# Antibody recognition of a PepSY domain

The site on this PepSY domain-containing protein from *Psychromonas aquimarina* posed a problem of mixed chemistry. Aliphatic side chains lay among acids, lysines and exposed backbone, so an antibody Fv had to cover nonpolar surface while giving partners to the polar groups it shielded from water. All structures and binding outcomes here were computed from models, not measured.

Target sequence: MLNQLDTSKFDLQASINKIQKNYGSSVVELELENKKGITFYEIELLNDNELIIDVVTGEIIPIKRNYHG

Starting Fv: VH: QVQLVQSGAEVKKPGASVKVSCKASGYTFTDFIISWVRQAPGQGIEWMGWINPDSGVENYAQKVQGRVTMTTDRSTSTAYMDLRSLRSDDTAVYYCARQEVVLDEDGFLWYSIDVWGQGTTVTVSS VL: DVVMTQSPLSLPVTLGQPASISCRSSQSFLYESGKPSLNWFQQRPGQSPRRLIYKISNLASGVPDRFSGSGSGTDFTLKISRVEAEDVGFYYCMQYPQYQYTFGGGTKVEIK

In silico complex, binder last:
């Protein structure tokens, strides 16, 4: 199903650089996951923000966290 | 305040090309995939493809693959859809639309379209 | 290839009465990256579509609570508890199987 999808433009390092710049924080954990046929990176930042990167589309998707106190 | 504003109506001859623009405002353009769909007169909605303005990854519907190119210009926050070798059955209203993706607490991804452009009428007639 | 089938194709309703629209997919996506990303859109005459429902049952911002969505697996339903004149138009379901958007064929809601 993905044979018509050109993923050659996806660049993980560029995504990491963008995340670190946009959040003002270093990546402290990066884990490749495969859940139910979808492959993505889970990203944890030093400032406790978490995100995922869809390795097929290159989408950067923040995981909402309510951190108080 | 999130908006997608499309270029104006076009009248074309068979064999020509059309390029429709979609200018985004009110959000960070590179954070969202833009989809293109079309709707022929009196017909339903047909997906044509999408482009990720950040990564440059593209995906086209098989029916139009080879005739369509989707591009973006980050400096103007504008997406483009260029359809070539036009035929009379390409007569339609063309829409751009913004993809929304959310990861829920159970680790599932949810995909939607949260904002639509106003549409661009393209008429292909001899 | 996933096919989304809506029924009925045309739904004449009396003002103030309930309406129900069905959407059925040819395949289940329960084991993809998320639950079925079933959406409903409304297209009023002469307008672009607008989102009504996402995540099967979640109302989009600004959508009246007379609209509701339900379903699982391959069978999904949009309900309008009491139809108003502004509800005239076309309704479309949509999913995102394998990174491709697939729309139902549409249901025309009109007042008798």
């Amino acid at each position: 199903m993905l044979n018509q999808l050109d993923t050659s433009k996806f660049d993980l390092q560029a995504s990491i650089n963008k995340i670190q710049k946009n959040y003002g924080s270093s990546v402290v954990e990066l884990e490749l996951e495969n859940k139910k046929g979808i492959t993505f990176y889970e990203i944890e930042l030093l400032n406790d923000n978490e995100l995922i990167i869809d390795v097929v589309t290159g989408e950067i998707i923040p995981i909402k966290r309510n951190y108080h106190g | 305040q999130v908006q997608l504003v499309q270029s104006g109506a076009e009248v074309k001859k068979p064999g020509a090309s059309v390029k429709v623009s979609c200018k985004a405002s009110g959000y960070t353009f590179t954070d969202f995939i833009i989809s293109w769909v079309r709707q022929a007169p009196g017909q339903g909605i047909e997906w044509m493809g999408w482009i990720n303005p950040d990564s440059g990854v593209e995906n086209y519907a098989q029916k139009v693959q080879g005739r369509v190119t989707m591009t973006t210009d980050r400096s103007t926050s504008t997406a483009y859809m260029d359809l070539r070798s036009l035929r009379s059955d390409d007569t339609a209203v063309y829409y751009c639309a913004r993809q929304e993706v959310v990861l829920d607490e159970d680790g599932f991804l949810w995909y939607s379209i949260d904002v639509w452009g106003q549409g661009t009428t393209v008429t292909v007639s001899s | 290839d996933v096919v989304m089938t809506q029924s009925p194709l045309s739904l004449p309703v009396t003002l103030g009465q309930p309406a129900s629209i069905s959407c059925r997919s040819s395949q289940s996506f329960l084991y993809e990256s998320g639950k079925p990303s079933l959406n409903w859109f409304q297209q009023r005459p002469g307008q672009s579509p607008r989102r009504l429902i996402y995540k099967i049952s979640n109302l989009a911002s600004g959508v009246p609570d007379r609209f509701s969505g339900s379903g699982s697996g391959t069978d999904f339903t949009l309900k309008i508890s009491r139809v108003e004149a502004e509800d005239v138009g076309f309704y479309y379901c949509m999913q995102y199987p394998q990174y491709q958007y697939t729309f139902g064929g549409g249901t025309k809601v009109e007042i008798k």

Residues are numbered sequentially along each chain, not by an antibody convention. Initially, CDR-H2 and CDR-L3 met the target's Val55–Thr57 loop, CDR-H3 covered neighboring strand isoleucines, and heavy-chain acids paired with target Lys9 and Lys18. Each mutant was compared with the working design, the best up to that point.

## Light-chain Y99F

Y99F was predicted to be strongly deleterious. Tyr99 in CDR-L3 had rested against target Leu2, Ile38, Val56 and Thr57 while hydrogen-bonding to target Asp54. The mutant gave no reliable binding geometry. Since phenylalanine lacks only the hydroxyl, that bond probably helped anchor the ring.

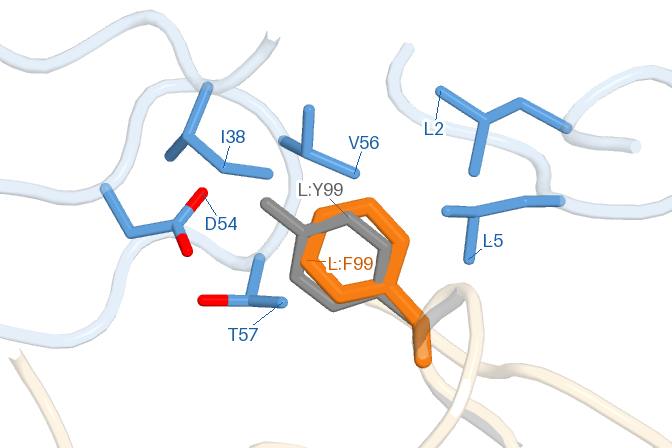
Light-chain Y99F overlaid on the earlier pose near target Asp54 and Thr57, with the old side chain gray, the new orange and target residues blue. Only one of the repeated predictions is pictured each time, with dashes for its possible hydrogen bonds; only those that persist from model to model count as bonds in the text.

## Heavy-chain D54W

Predicted affinity rose with D54W, which entered the working design. The CDR-H2 aspartate had formed a salt bridge with target Lys18. Tryptophan lay along the target helix at Ala14, Ser15 and Lys18 and hydrogen-bonded to Ser15. Broad coverage apparently outweighed an ion pair, while heavy-chain Asp31 remained available to the lysine.

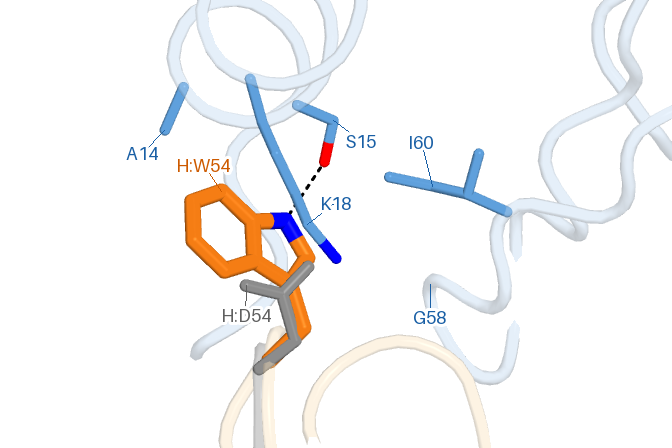
Heavy-chain D54W beside target Ala14, Ser15 and Lys18.

## Heavy-chain V57N

V57N left predicted binding unchanged and was set aside. Valine in CDR-H2 had touched target Thr57. Asparagine also reached target Thr7 and hydrogen-bonded to the backbone of Lys9, Phe10 and Val56. These bonds may only have repaid the cost of dehydrating the amide.

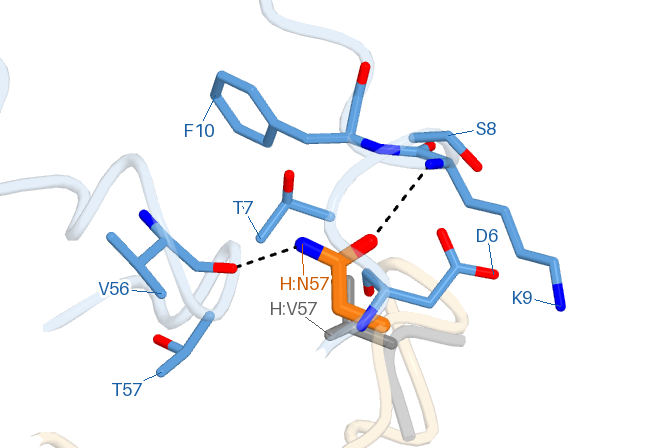
Heavy-chain V57N among target Thr7, Lys9, Phe10, Val56 and Thr57.

## Heavy-chain Y111R

Y111R was predicted to be beneficial and was retained. Tyrosine in CDR-H3 had only grazed target Ile38, Asp54 and Glu59, whereas arginine formed salt bridges with both acids. Its long, positively charged side chain seemed well matched to carboxylates flanking the target loop.

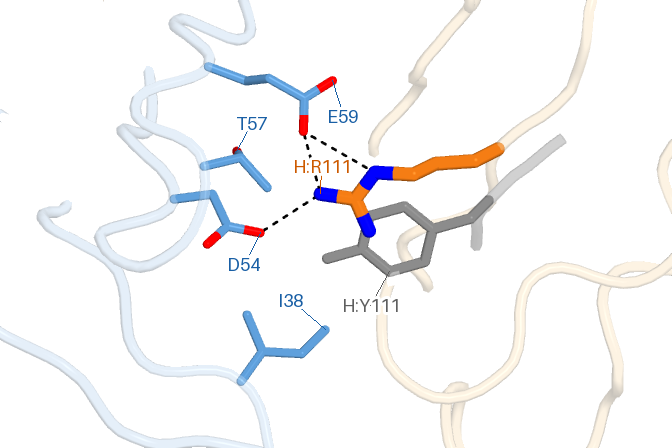
Heavy-chain Y111R near target Asp54 and Glu59.

## Heavy-chain V57N alongside Arg111

On this background, V57N improved predicted binding and was carried forward. Asparagine again added contact with target Thr7 to valine's contact with Thr57, and bonded to the Val56 backbone. Heavy-chain Glu58 left target Lys9 and formed a backbone hydrogen bond with target Asp6. The contacts did not clearly explain why the same replacement now helped.

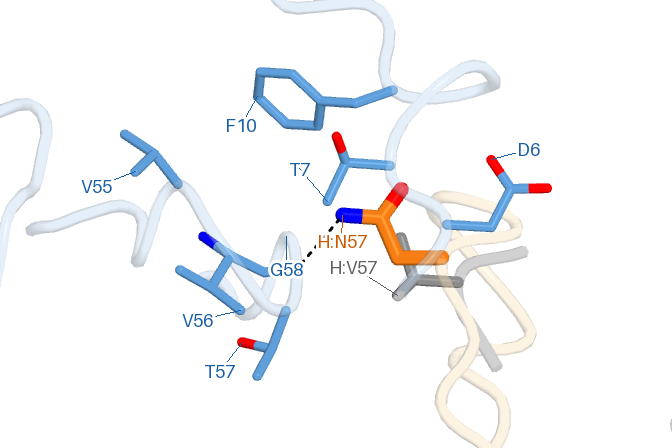
Heavy-chain V57N near target Thr7, Val56 and Thr57.

## Light-chain Y31L

Y31L was predicted to be neutral and was not adopted. Tyrosine in CDR-L1 had skimmed target Lys36 and Gly37, and leucine similarly skimmed Lys36 and Ile38, suggesting that the ring contributed little.

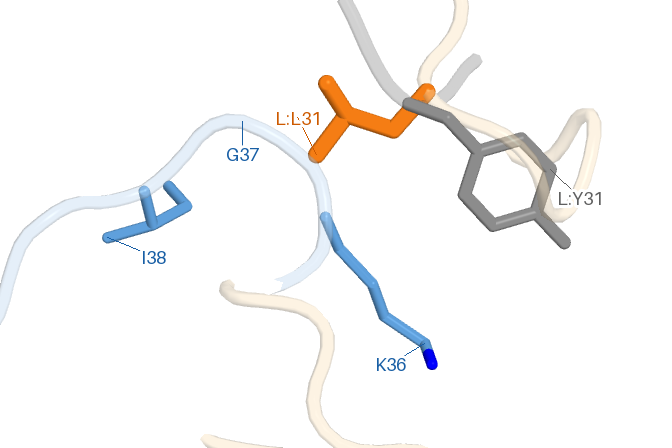
Light-chain Y31L beside target Lys36, Gly37 and Ile38.

## Heavy-chain S55N

Predicted affinity fell sharply with S55N. Serine in CDR-H2 had hydrogen-bonded to the backbone of target Thr57; asparagine merely brushed Lys9, Thr57 and Gly58. Despite new bonds elsewhere, heavy-chain Thr30 and Trp54 lost hydrogen bonds to the target helix. The larger amide probably displaced a closely fitted loop.

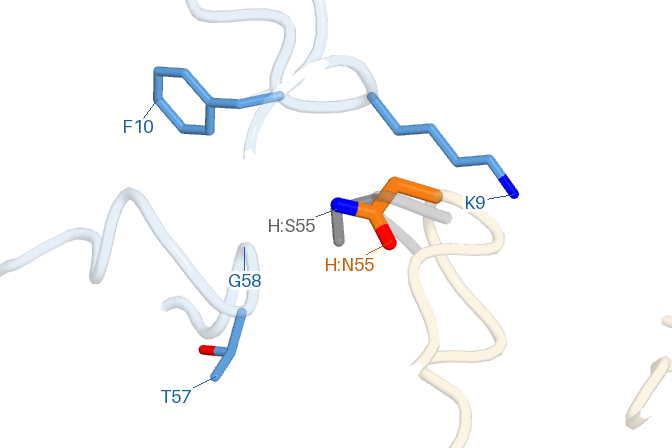
Heavy-chain S55N near target Lys9, Thr57 and Gly58.

## Heavy-chain Q99R

Q99R greatly reduced predicted binding, although it turned a CDR-H3 hydrogen bond with target Glu59 into a salt bridge. Heavy-chain Trp50 lost target Leu5, and Trp54 lost target Ser15. With heavy-chain Arg111 already engaging Glu59, another bulky cation may have crowded the interface.

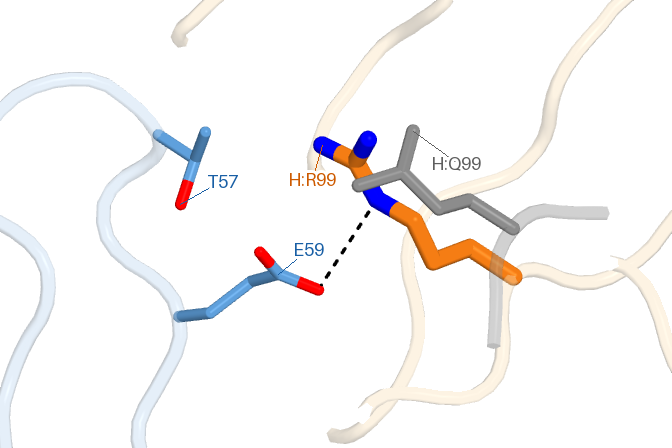
Heavy-chain Q99R beside target Thr57 and Glu59.

## Heavy-chain N52Y

N52Y was predicted to be highly deleterious. Asparagine in CDR-H2 had hydrogen-bonded to the target Thr57 backbone. Tyrosine instead lay against target Gly58 and Glu59 and bonded to the Ile60 backbone, while heavy-chain Tyr60 lost its hold on target Gln4. The new contacts apparently could not substitute for a compact amide at the loop.

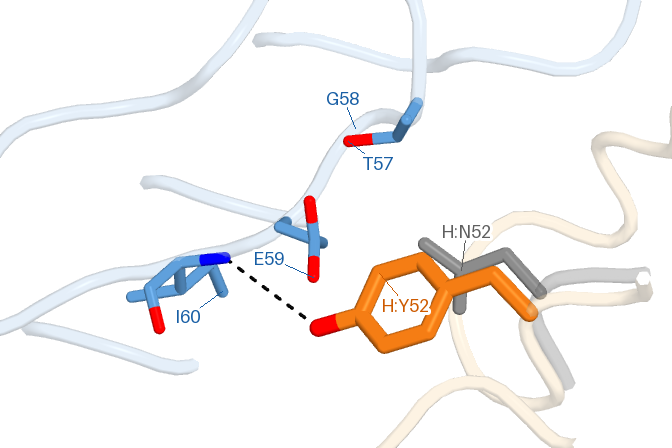
Heavy-chain N52Y along target Thr57 through Ile60.

## Heavy-chain G107M

With G107M, predicted affinity held steady, so glycine stayed. This CDR-H3 position had scarcely met target Lys36, and methionine reached target Ile63. That nonpolar contact may have been too peripheral to matter.

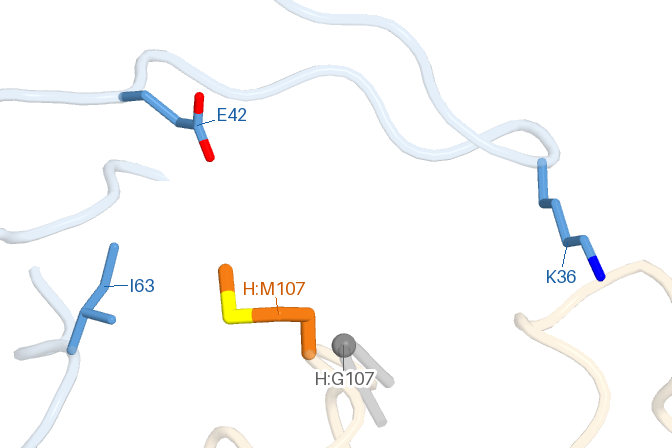
Heavy-chain G107M near target Lys36 and Ile63.

## Light-chain Y31F

Y31F made no appreciable difference to predicted binding and was dropped. Phenylalanine settled against target Gly37, which tyrosine had only grazed, while heavy-chain Asp106 lost a bond to target Lys36. Here the hydroxyl appeared dispensable.

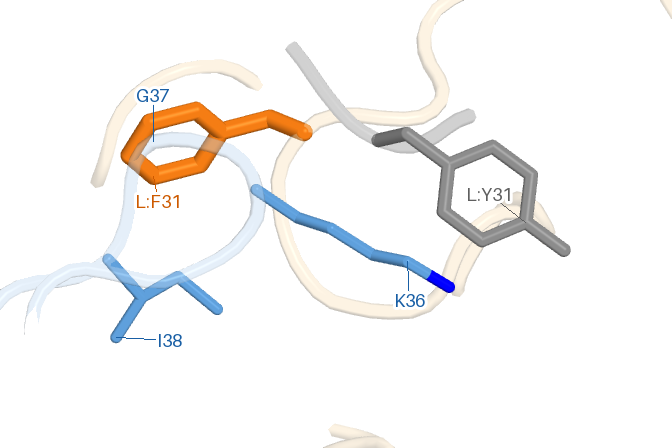
Light-chain Y31F beside target Lys36, Gly37 and Ile38.

## Heavy-chain E58T

The prediction for E58T was neutral, and glutamate remained. Threonine kept the CDR-H2 backbone hydrogen bond to target Asp6, removing both the packing against it and a close approach of like charges. Those effects may have cancelled.

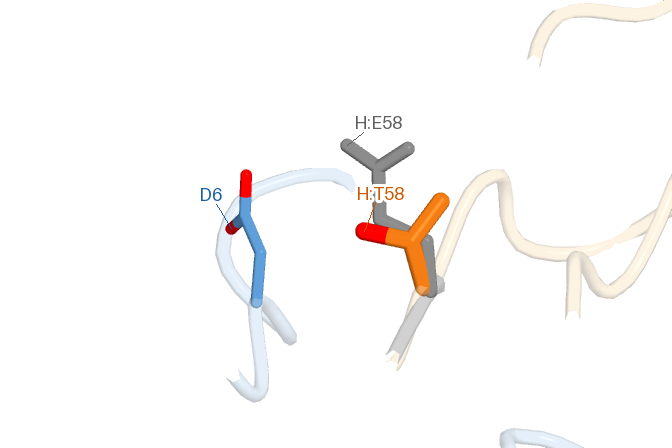
Heavy-chain E58T next to target Asp6.

## Light-chain Y96V

Predicted binding was unchanged by Y96V, which was not kept. Tyrosine in CDR-L3 had lightly touched target Thr57, and valine made no consistent contact. Heavy-chain Gln99 lost its bond to target Glu59, perhaps offset by heavy-chain Glu58 regaining target Lys9.

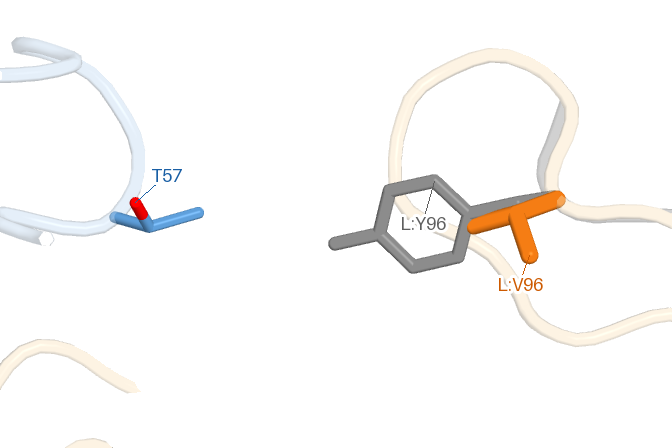
Light-chain Y96V near target Thr57.

## Heavy-chain I33V

I33V was predicted to be neutral, leaving isoleucine in place. This CDR-H1 residue had contacted target Thr57 and Glu59; the shorter valine retained only Glu59. The extra reach apparently mattered little.

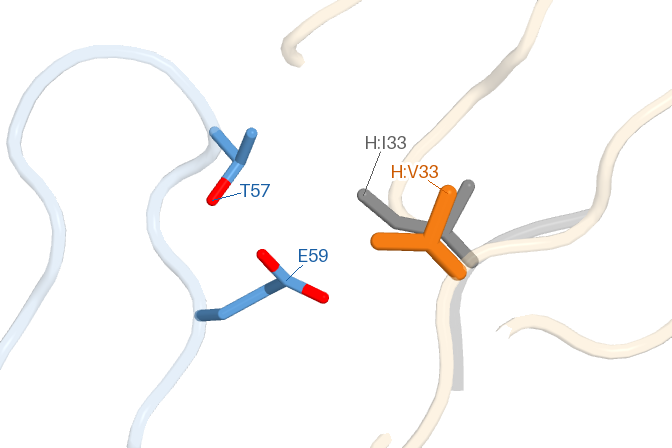
Heavy-chain I33V beside target Thr57 and Glu59.

## Heavy-chain N52I

N52I caused a steep fall in predicted affinity. No dependable complex emerged, so new contacts could not be assigned. Isoleucine is similar in size to asparagine but cannot supply its hydrogen bond to the target Thr57 backbone. Together with N52Y, this suggested a need for both polarity and compactness.

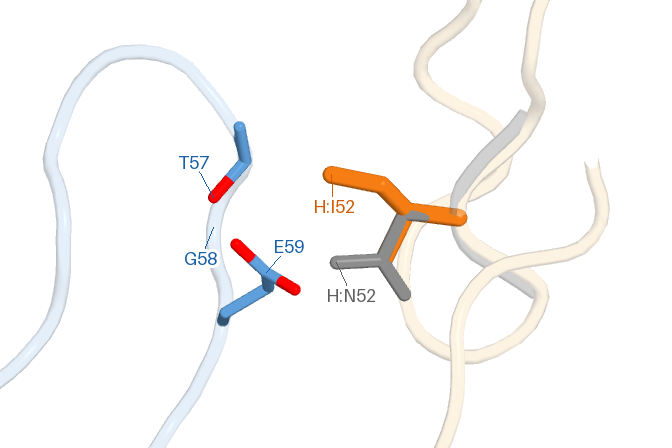
Heavy-chain N52I overlaid on the earlier pose near target Thr57, Gly58 and Glu59.

## Heavy-chain W54N

Predicted binding was reduced by W54N, so tryptophan stayed. Asparagine touched target Lys18 but gave up Ala14 and Ser15, and heavy-chain Ser55 lost its bond to target Thr57. Like the original aspartate, it was probably too small to cover the helix.

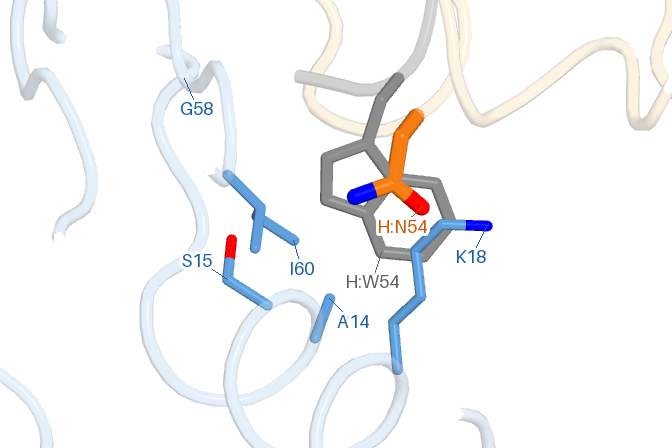
Heavy-chain W54N beside target Ala14, Ser15 and Lys18.

## The resulting design

The best design carried heavy-chain D54W/V57N/Y111R, and its predicted binding was greatly improved over the start, with a confidently modelled interface.

Final Fv: VH: QVQLVQSGAEVKKPGASVKVSCKASGYTFTDFIISWVRQAPGQGIEWMGWINPWSGNENYAQKVQGRVTMTTDRSTSTAYMDLRSLRSDDTAVYYCARQEVVLDEDGFLWRSIDVWGQGTTVTVSS VL: DVVMTQSPLSLPVTLGQPASISCRSSQSFLYESGKPSLNWFQQRPGQSPRRLIYKISNLASGVPDRFSGSGSGTDFTLKISRVEAEDVGFYYCMQYPQYQYTFGGGTKVEIK

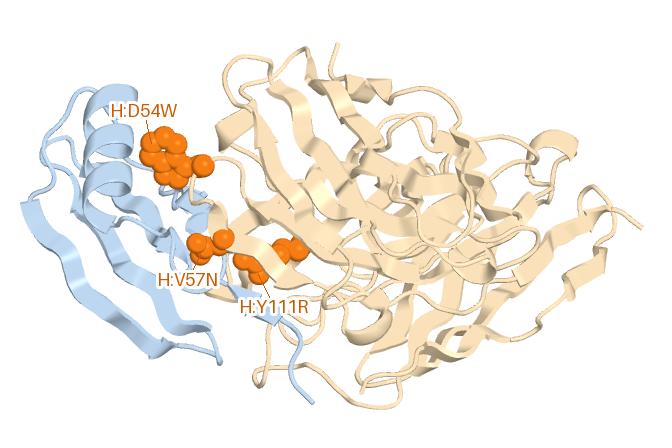
The final complex, with the target pale blue, the Fv pale orange and the replaced side chains as orange spheres.

## What the site favors

The predictions favored small polar side chains at the target loop: heavy-chain Asn52 and Ser55 bonding to the Thr57 backbone and, in the Arg111 background, Asn57 bonding to the Val56 backbone. The flanking target acids, Asp54 and Glu59, favored arginine at heavy-chain position 111, and Asp54 also favored the hydroxyl of light-chain Tyr99. The target helix preferred a broad aromatic residue at heavy-chain position 54.

Heavy-chain Trp50, Val101, Leu103 and Leu109 supplied nonpolar packing, though they were never varied. Light-chain positions 31 and 96 and heavy-chain positions 33, 58 and 107 tolerated the replacements tried, without predicted gain.

The models argued against enlarging heavy-chain Ser55, making Asn52 bulky or nonpolar, shrinking Trp54, adding arginine at heavy-chain position 99 alongside Arg111, or removing the light-chain Tyr99 hydroxyl. A new contact offered little when the surrounding ones were lost.